The target is a protein of unknown function from Atopobiaceae.

Target sequence: MGAVNPDYYTQRKVEPIDVIERVCEGLDGRSAWLLGNVLKYALRAGYKTDDPTEDLTKAHNYAHRLVTGYWADE

Starting nanobody, numbered sequentially along the chain: QWQLVESGGGLVQAGGSLRLSCTASGFTFSSSWFGWYRQTAGNEREWVAFILASGSTNYADSVKGRFTISRDNAKNTVYLQMNSLKPEDTAVYYCAASDMTSSEGEHWGQGTPVTVSS

Predicted structure:
């Protein structure tokens, strides 16, 4: 039995960093930095741990900082 | 262990040039974003320039046309070429990095002082 390589590769076409950079290109450095990290941790959720809550919490904190200027636990 | 080390600061006369370097270790350099920030006494750090993993750049209005950020992935080094320097560019310059494929947050170097005399 052999693996079906085309289906396997099709499922992995989009790299997270490509999405993040496309969204953030052209933003000033502070906005890009914060929004880029929102996207980084959101895209990591569900794949890196048994519990995605840690990554979602980080994404929440960066989004909160971007909107308010302060970290969520300040 | 992630580390950023800035160098190249010093004293220069107005109108002169300096090239700052930021050497990274312990990073996945090619997937990291880098920025240069500067700080004067009593003020918050001010963003100066930013470079994505793709090589795309952006600059603060106060330095556009005078400063150029670049990266050399083979040397794990980011540069800030500063031309037509003005006394108001006097500050401590910091390199910052974030690996966009890692769970770690942002990292900062120790800073390199730049003084521009009139």
């Amino acid at each position: 039995m052999g693996a079906v390589n085309p289906d396997y590769y099709t499922q992995r076409k989009v790299e997270p960093i490509d999405v993040i950079e496309r969204v953030c290109e052209g933003l000033d450095g502070r906005s890009a930095w914060l929004l880029g990290n929102v996207l980084k941790y959101a895209l990591r959720a569900g794949y890196k741990t048994d519990d995605p809550t840690e990554d979602l919490t980080k994404a929440h904190n960066y989004a909160h900082r971007l909107v308010t200027g302060y970290w969520a636990d300040e | 262990q992630w580390q950023l080390v800035e160098s190249g600061g010093g004293l220069v006369q107005a109108g002169g040039s300096l090239r700052l370097s930021c050497t990274a270790s312990g990073f996945t350099f090619s997937s990291s974003w880098f920025g240069w920030y500067r700080q004067t006494a009593g003020n918050e750090r001010e963003w100066v320039a930013f470079i994505l993993a793709s090589g795309s750049t952006n600059y603060a209005d106060s330095v556009k046309g005078r400063f150029t950020i670049s990266r050399d992935n083979a040397k794990n080094t980011v540069y800030l070429q500063m031309n037509s320097l003005k006394p108001e560019d006097t500050a401590v310059y910091y390199c910052a990095a974030s690996d966009m494929t890692s769970s770690e947050g942002e990292h900062w170097g120790q800073g390199t002082p730049v003084t521009v005399s009139s």

All structures and outcomes here are computed predictions, and none has been checked by experiment.

## Trial 1: position 106

With glutamate 106 to arginine, the binder is predicted to be on par with the working design, which for now is the starting sequence. This CDR3 glutamate lies against the target's Trp33 and hydrogen bonds to it. Arginine keeps the packing but loses the bond, and the binder's own Trp33, Phe50 and Ala96 lose contact with that ring. Those contacts seem dispensable here, but the mutation is not kept.

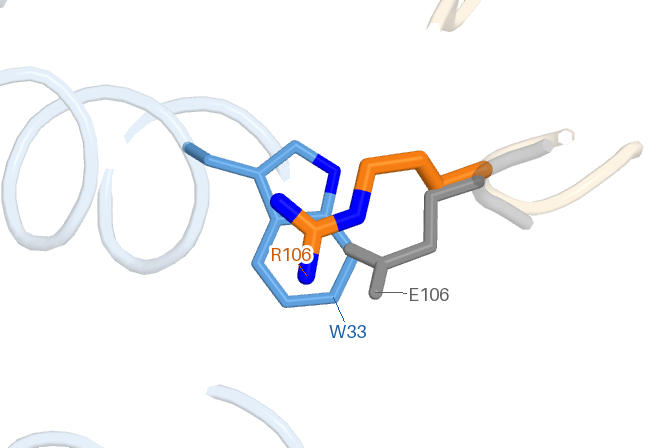
Glutamate 106 to arginine beside target Trp33, with the old side chain gray, the new one orange and the target blue. Each close-up shows one of several predicted models, with close polar atoms joined by dashes; a bond that most other predictions lack is treated as absent in the text.

## Trial 2: position 104

The way I see it, glutamate 104 to aspartate is a non-event for predicted binding. This CDR3 residue hydrogen bonds to target Lys40 and Tyr41 through its backbone. Aspartate makes the same bonds, which probably explains why a shorter side chain is tolerated. Glutamate stays.

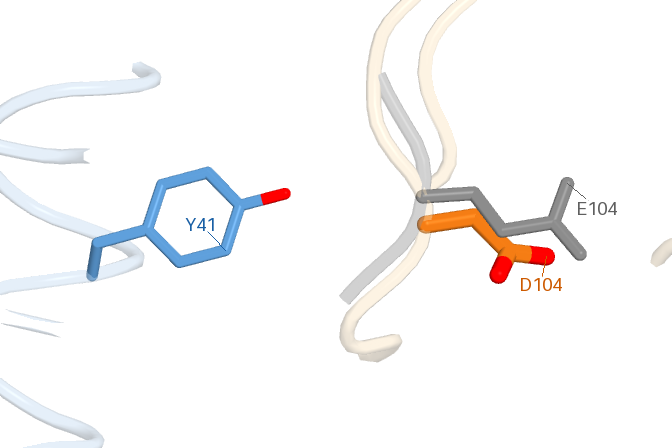
Glutamate 104 to aspartate, with target Tyr41.

## Trial 3: position 102

Carrying serine 102 to leucine, the binder forms a weaker modelled interaction than the working design does. The serine, in CDR3, makes a backbone hydrogen bond to target Lys40. The mutant cannot be placed reliably on the target, so I can only guess that a bulky, greasy side chain upsets the loop. Serine stays.

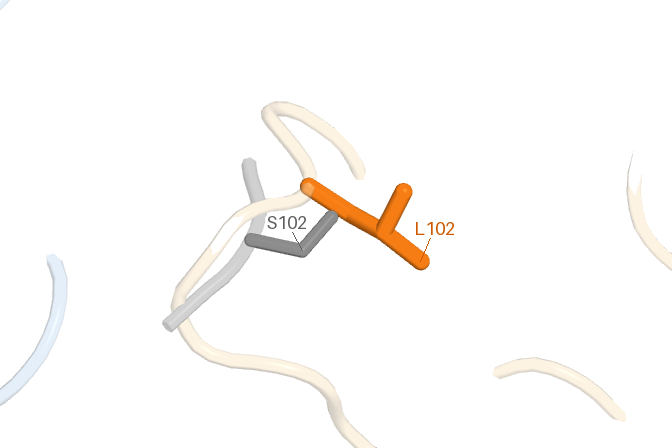
Serine 102 to leucine, with no target residue near enough to draw.

## Trial 4: positions 97 and 98

Alanine 97 to leucine plus serine 98 to lysine gives a binder predicted to be looser than the working design. In CDR3, Ala97 only grazes target Trp33, while Ser98 rests against it. Larger side chains may crowd this spot, but there is no trustworthy bound structure to check, and neither mutation can be singled out. Both are dropped.

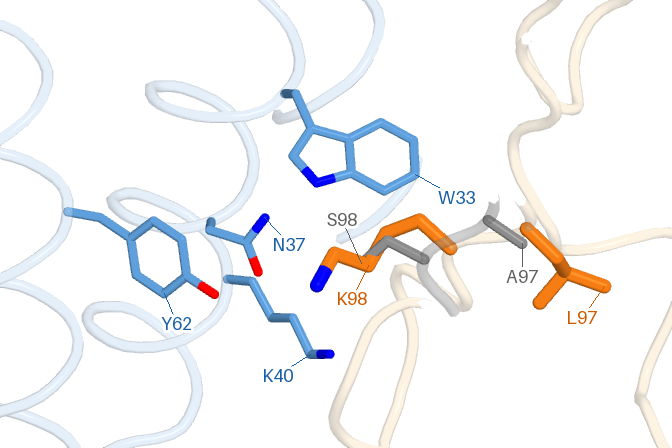
Alanine 97 to leucine and serine 98 to lysine, with target Trp33, Asn37, Lys40 and Tyr62.

## Trial 5: position 34

I read phenylalanine 34 to valine as making no real difference to predicted binding. Either side chain at this CDR1 position hardly reaches target Trp33, so the interface presumably has little to gain or lose. The working design keeps phenylalanine.

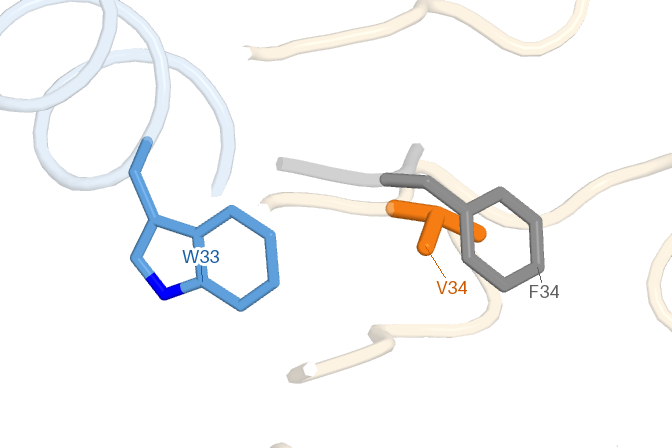
Phenylalanine 34 to valine, with target Trp33.

## Trial 6: positions 34 and 100

With phenylalanine 34 to methionine and methionine 100 to leucine, the computed interaction is weaker than the working design's. Phe34 is peripheral, whereas Met100 in CDR3 nestles among target Ile17, Gly36, Asn37 and Lys40. Branched leucine may fit there less well than flexible methionine. However, the mutant's placement is uncertain and the mutations come together, so the cause stays open. Neither is kept.

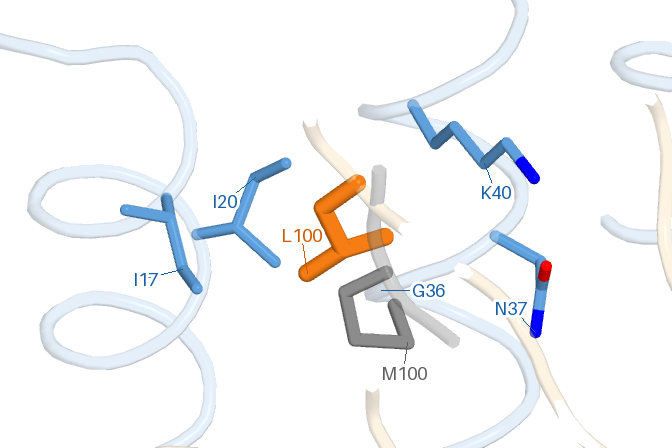
Methionine 100 to leucine, with target Ile17, Ile20, Gly36, Asn37 and Lys40.

## Trial 7: position 52

Leucine 52 to methionine is predicted to make the binder tighter than the working design. Leucine at this CDR2 position touches only target Glu21, while methionine also reaches Cys24 and Glu25. Its longer, unbranched chain plausibly lies better along the end of the helix, where the cysteine and the glutamates' carbon stems offer nonpolar surface. Met52 joins the working design.

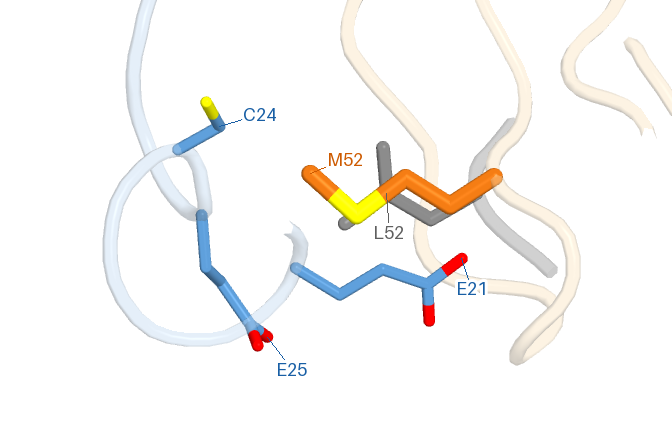
Leucine 52 to methionine, with target Glu21, Cys24 and Glu25.

## Trial 8: positions 50 and 106

To my eye, phenylalanine 50 to tyrosine with glutamate 106 to arginine is a gain for predicted binding. Phe50 in CDR2 sits against target Gly29, Ala32 and Trp33. Tyrosine keeps the Gly29 and Ala32 contacts and adds a hydrogen bond to the backbone of target Leu27, a natural job for its hydroxyl.

Arg106 still leans on target Trp33 but gives up glutamate's hydrogen bonds to that residue and to target Tyr62. The binder's Trp33, Ala96 and Ser98 also stop packing against target Trp33, while its Ser56 settles against target Glu25. Since arginine alone is neutral in trial 1, I suspect the tyrosine, though this pair cannot establish that. Both mutations are carried forward.

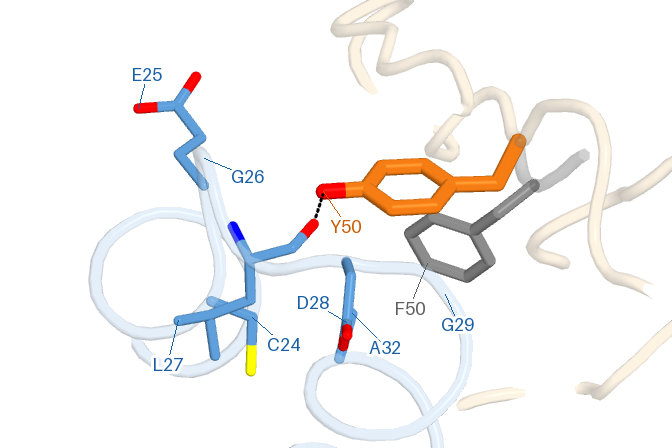
Phenylalanine 50 to tyrosine, with target Cys24 through Gly29 and Ala32.

## Trial 9: position 50

Carrying tyrosine 50 to isoleucine, the binder has a far weaker predicted interaction than the working design. Isoleucine touches target Gly29 and Trp33 but loses Ala32 and the hydrogen bond to Leu27. A short, branched side chain without a hydroxyl apparently cannot hold this target loop. New contacts from the binder's Trp33 and Tyr37 to target Trp33 do not compensate, and tyrosine stays.

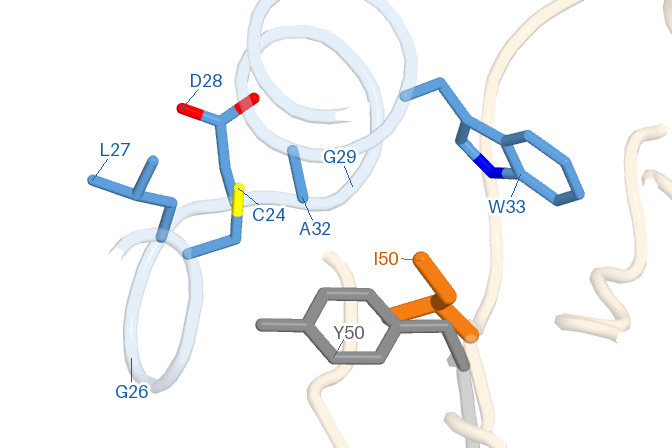
Tyrosine 50 to isoleucine, with target residues including Leu27, Gly29, Ala32 and Trp33.

## Trial 10: positions 56 and 106

Serine 56 to proline with arginine 106 to asparagine is expected to leave the binder far looser than the working design. Proline in CDR2 still touches target Glu25 but cannot donate serine's hydrogen bond. Asn106 keeps the packing against target Trp33 and adds a hydrogen bond, and the binder shifts, with its Trp33, Ala96 and Ser98 also meeting that ring. The lost bond or proline's rigid backbone could be responsible, but so could the asparagine. Both are discarded.

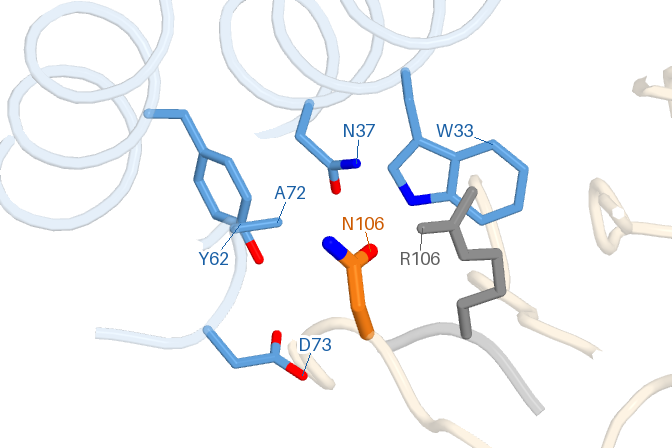
Arginine 106 to asparagine, with target residues including Trp33, Asn37 and Tyr62.

## Trial 11: position 33

As I see it, tryptophan 33 to isoleucine in the binder is a large loss for predicted binding. This CDR1 tryptophan spans two target helices, covering Ile20, Glu21, Cys24, Ala32 and Gly36 and hydrogen bonding to Glu21. Isoleucine has neither the broad ring nor its NH, and the mutant finds no convincing bound arrangement. I infer that the tryptophan is an anchor, and it stays.

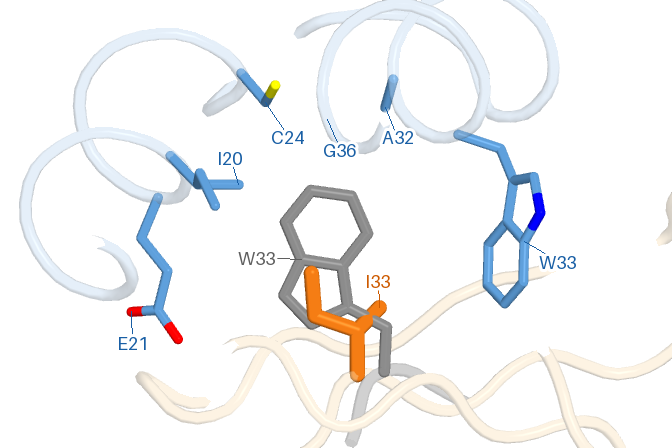
Binder tryptophan 33 to isoleucine, with target Ile20, Glu21, Cys24, Ala32, Trp33 and Gly36.

## Trial 12: position 98

With serine 98 to aspartate, the modelled interaction is stronger than the working design's. Serine at this stage hydrogen bonds to target Trp33, whereas aspartate merely brushes target Trp33 and Asn37, so the contacts do not explain the gain. A negative charge may suit the neighbourhood of target Lys40, but that is conjecture. Asp98 enters the working design.

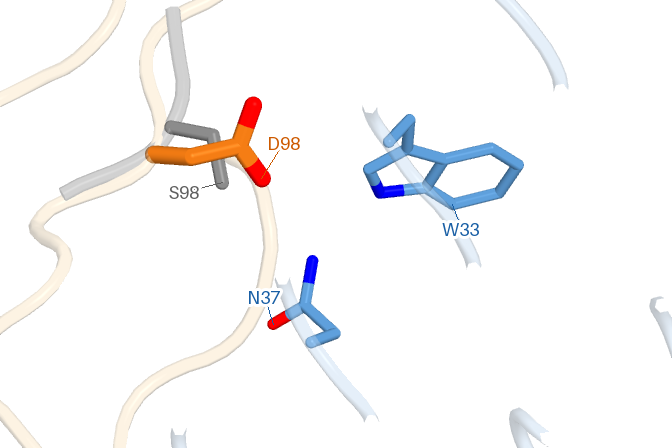
Serine 98 to aspartate, with target Trp33 and Asn37.

## Trial 13: position 56

Serine 56 to lysine leaves predicted binding level with the working design. Lysine keeps the packing against target Glu25 and replaces the hydrogen bond with a salt bridge. Pairing charges means shedding water and restraining a flexible side chain, which may make this an even trade. Serine stays.

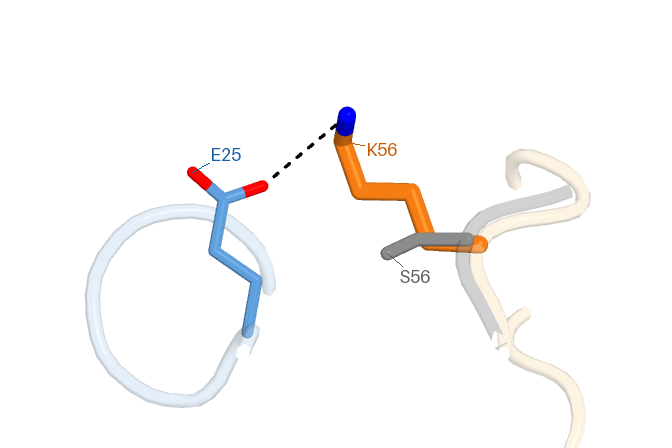
Serine 56 to lysine, with target Glu25.

## Trial 14: positions 100 and 106

My reading is that methionine 100 to leucine with arginine 106 to glutamate is a large loss for predicted binding. Met100 contacts target Ile17, Gly36 and Lys40, and leucine retains only Ile17. Glu106 swaps packing against target Trp33 for a hydrogen bond. Elsewhere, the binder's Trp33 and Ala96 gain contact with that ring, and its Met52 with target Glu25.

Leucine's poorer reach would fit trial 6 too, but it is paired with another mutation both times, and glutamate could matter now that Asp98 is present. Neither mutation is kept.

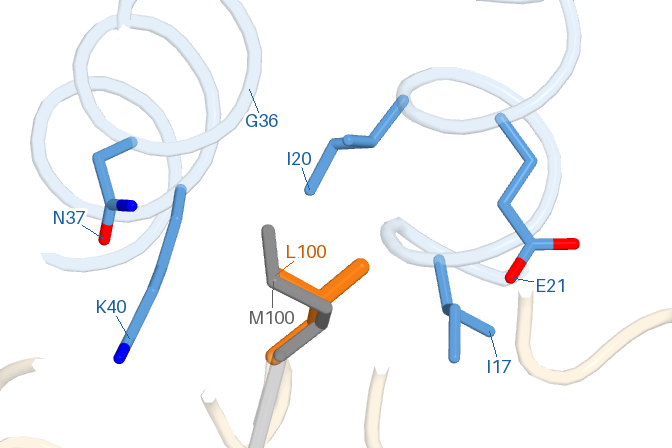
Methionine 100 to leucine, with target residues including Ile17, Gly36 and Lys40.

## Trial 15: positions 53 and 104

Carrying alanine 53 to tyrosine and glutamate 104 to methionine, the binder is computed to interact far more weakly than the working design. Tyr53 in CDR2 keeps the backbone bond to target Glu21, adds packing against Ile17 and Glu21, and hydrogen bonds to Asp18. The binder's Met52 also picks up target Glu25.

Met104, meanwhile, keeps its backbone bond to target Lys40 but loses the one to Tyr41. Removing an acid near the target's lysines may hurt, or the tyrosine may be too bulky despite its new contacts. The two effects cannot be separated, and both mutations are dropped.

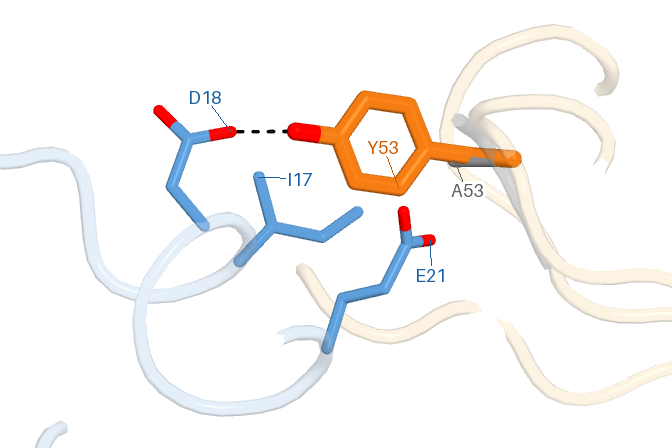
Alanine 53 to tyrosine, with target Ile17, Asp18 and Glu21.

## Trial 16: position 50

Tyrosine 50 to phenylalanine is predicted to make the binder looser than the working design. The ring still meets target Gly29 and Ala32, but the hydrogen bond to Leu27 goes, as does the packing of binder Ser56 against target Glu25. Binder Asp98 gains a hydrogen bond to target Asn37 and a salt bridge to Lys40, without making up the difference. This mutation removes only the hydroxyl, which supports its part in the gain in trial 8. Tyrosine stays.

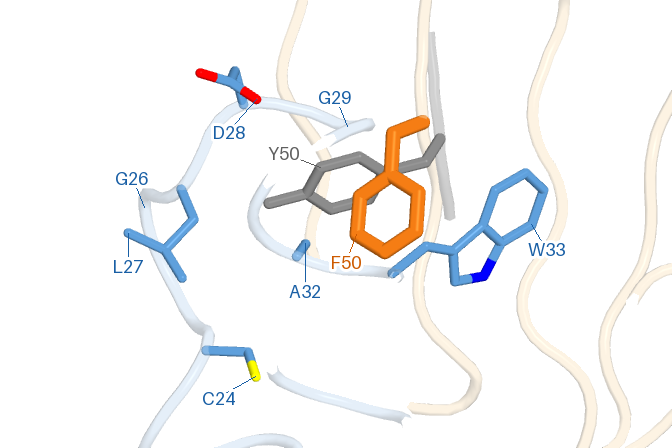
Tyrosine 50 to phenylalanine, with target residues including Leu27, Gly29 and Ala32.

## The final design and what the target wants

The best design comes from trial 12 and is predicted to bind far better than the start, with a confidently modelled interface. It carries phenylalanine 50 to tyrosine, leucine 52 to methionine, serine 98 to aspartate and glutamate 106 to arginine.

Final sequence: QWQLVESGGGLVQAGGSLRLSCTASGFTFSSSWFGWYRQTAGNEREWVAYIMASGSTNYADSVKGRFTISRDNAKNTVYLQMNSLKPEDTAVYYCAADDMTSSEGRHWGQGTPVTVSS

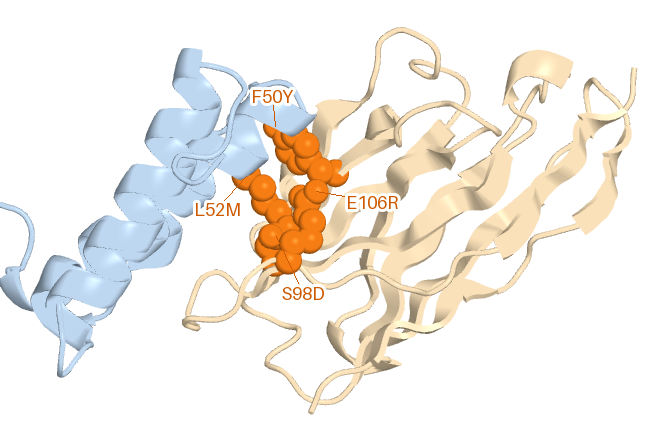
The final complex, with the target pale blue, the binder pale orange and the side chains that differ from the start as orange spheres.

The predictions favor a binder with tryptophan at 33 to span the target's helices, tyrosine at 50 to bond to the backbone of target Leu27, and flexible methionine at 52 against target Glu21 and Cys24. Methionine also looks preferable at 100, though that evidence comes only from paired mutations. Aspartate is favored over serine at 98 for reasons that remain unclear.

Position 56 accepts serine or lysine as a polar partner for target Glu25. Binder residues 99 and 102 to 104 grip target Lys40, Tyr41 and Lys58 through their backbone, and the predictions support keeping serine at 102 and either acid at 104. Arginine at 106 shows no benefit on its own.

The models argue against isoleucine at 33 or 50, losing the hydroxyl at 50, and leucine at 102. Paired trials also cast doubt on tyrosine at 53, proline at 56, leucine at 97 with lysine at 98, and methionine at 104. Extra contacts with the target's Trp33 are a poor goal in themselves, since several designs gain them and are still predicted to bind far more weakly.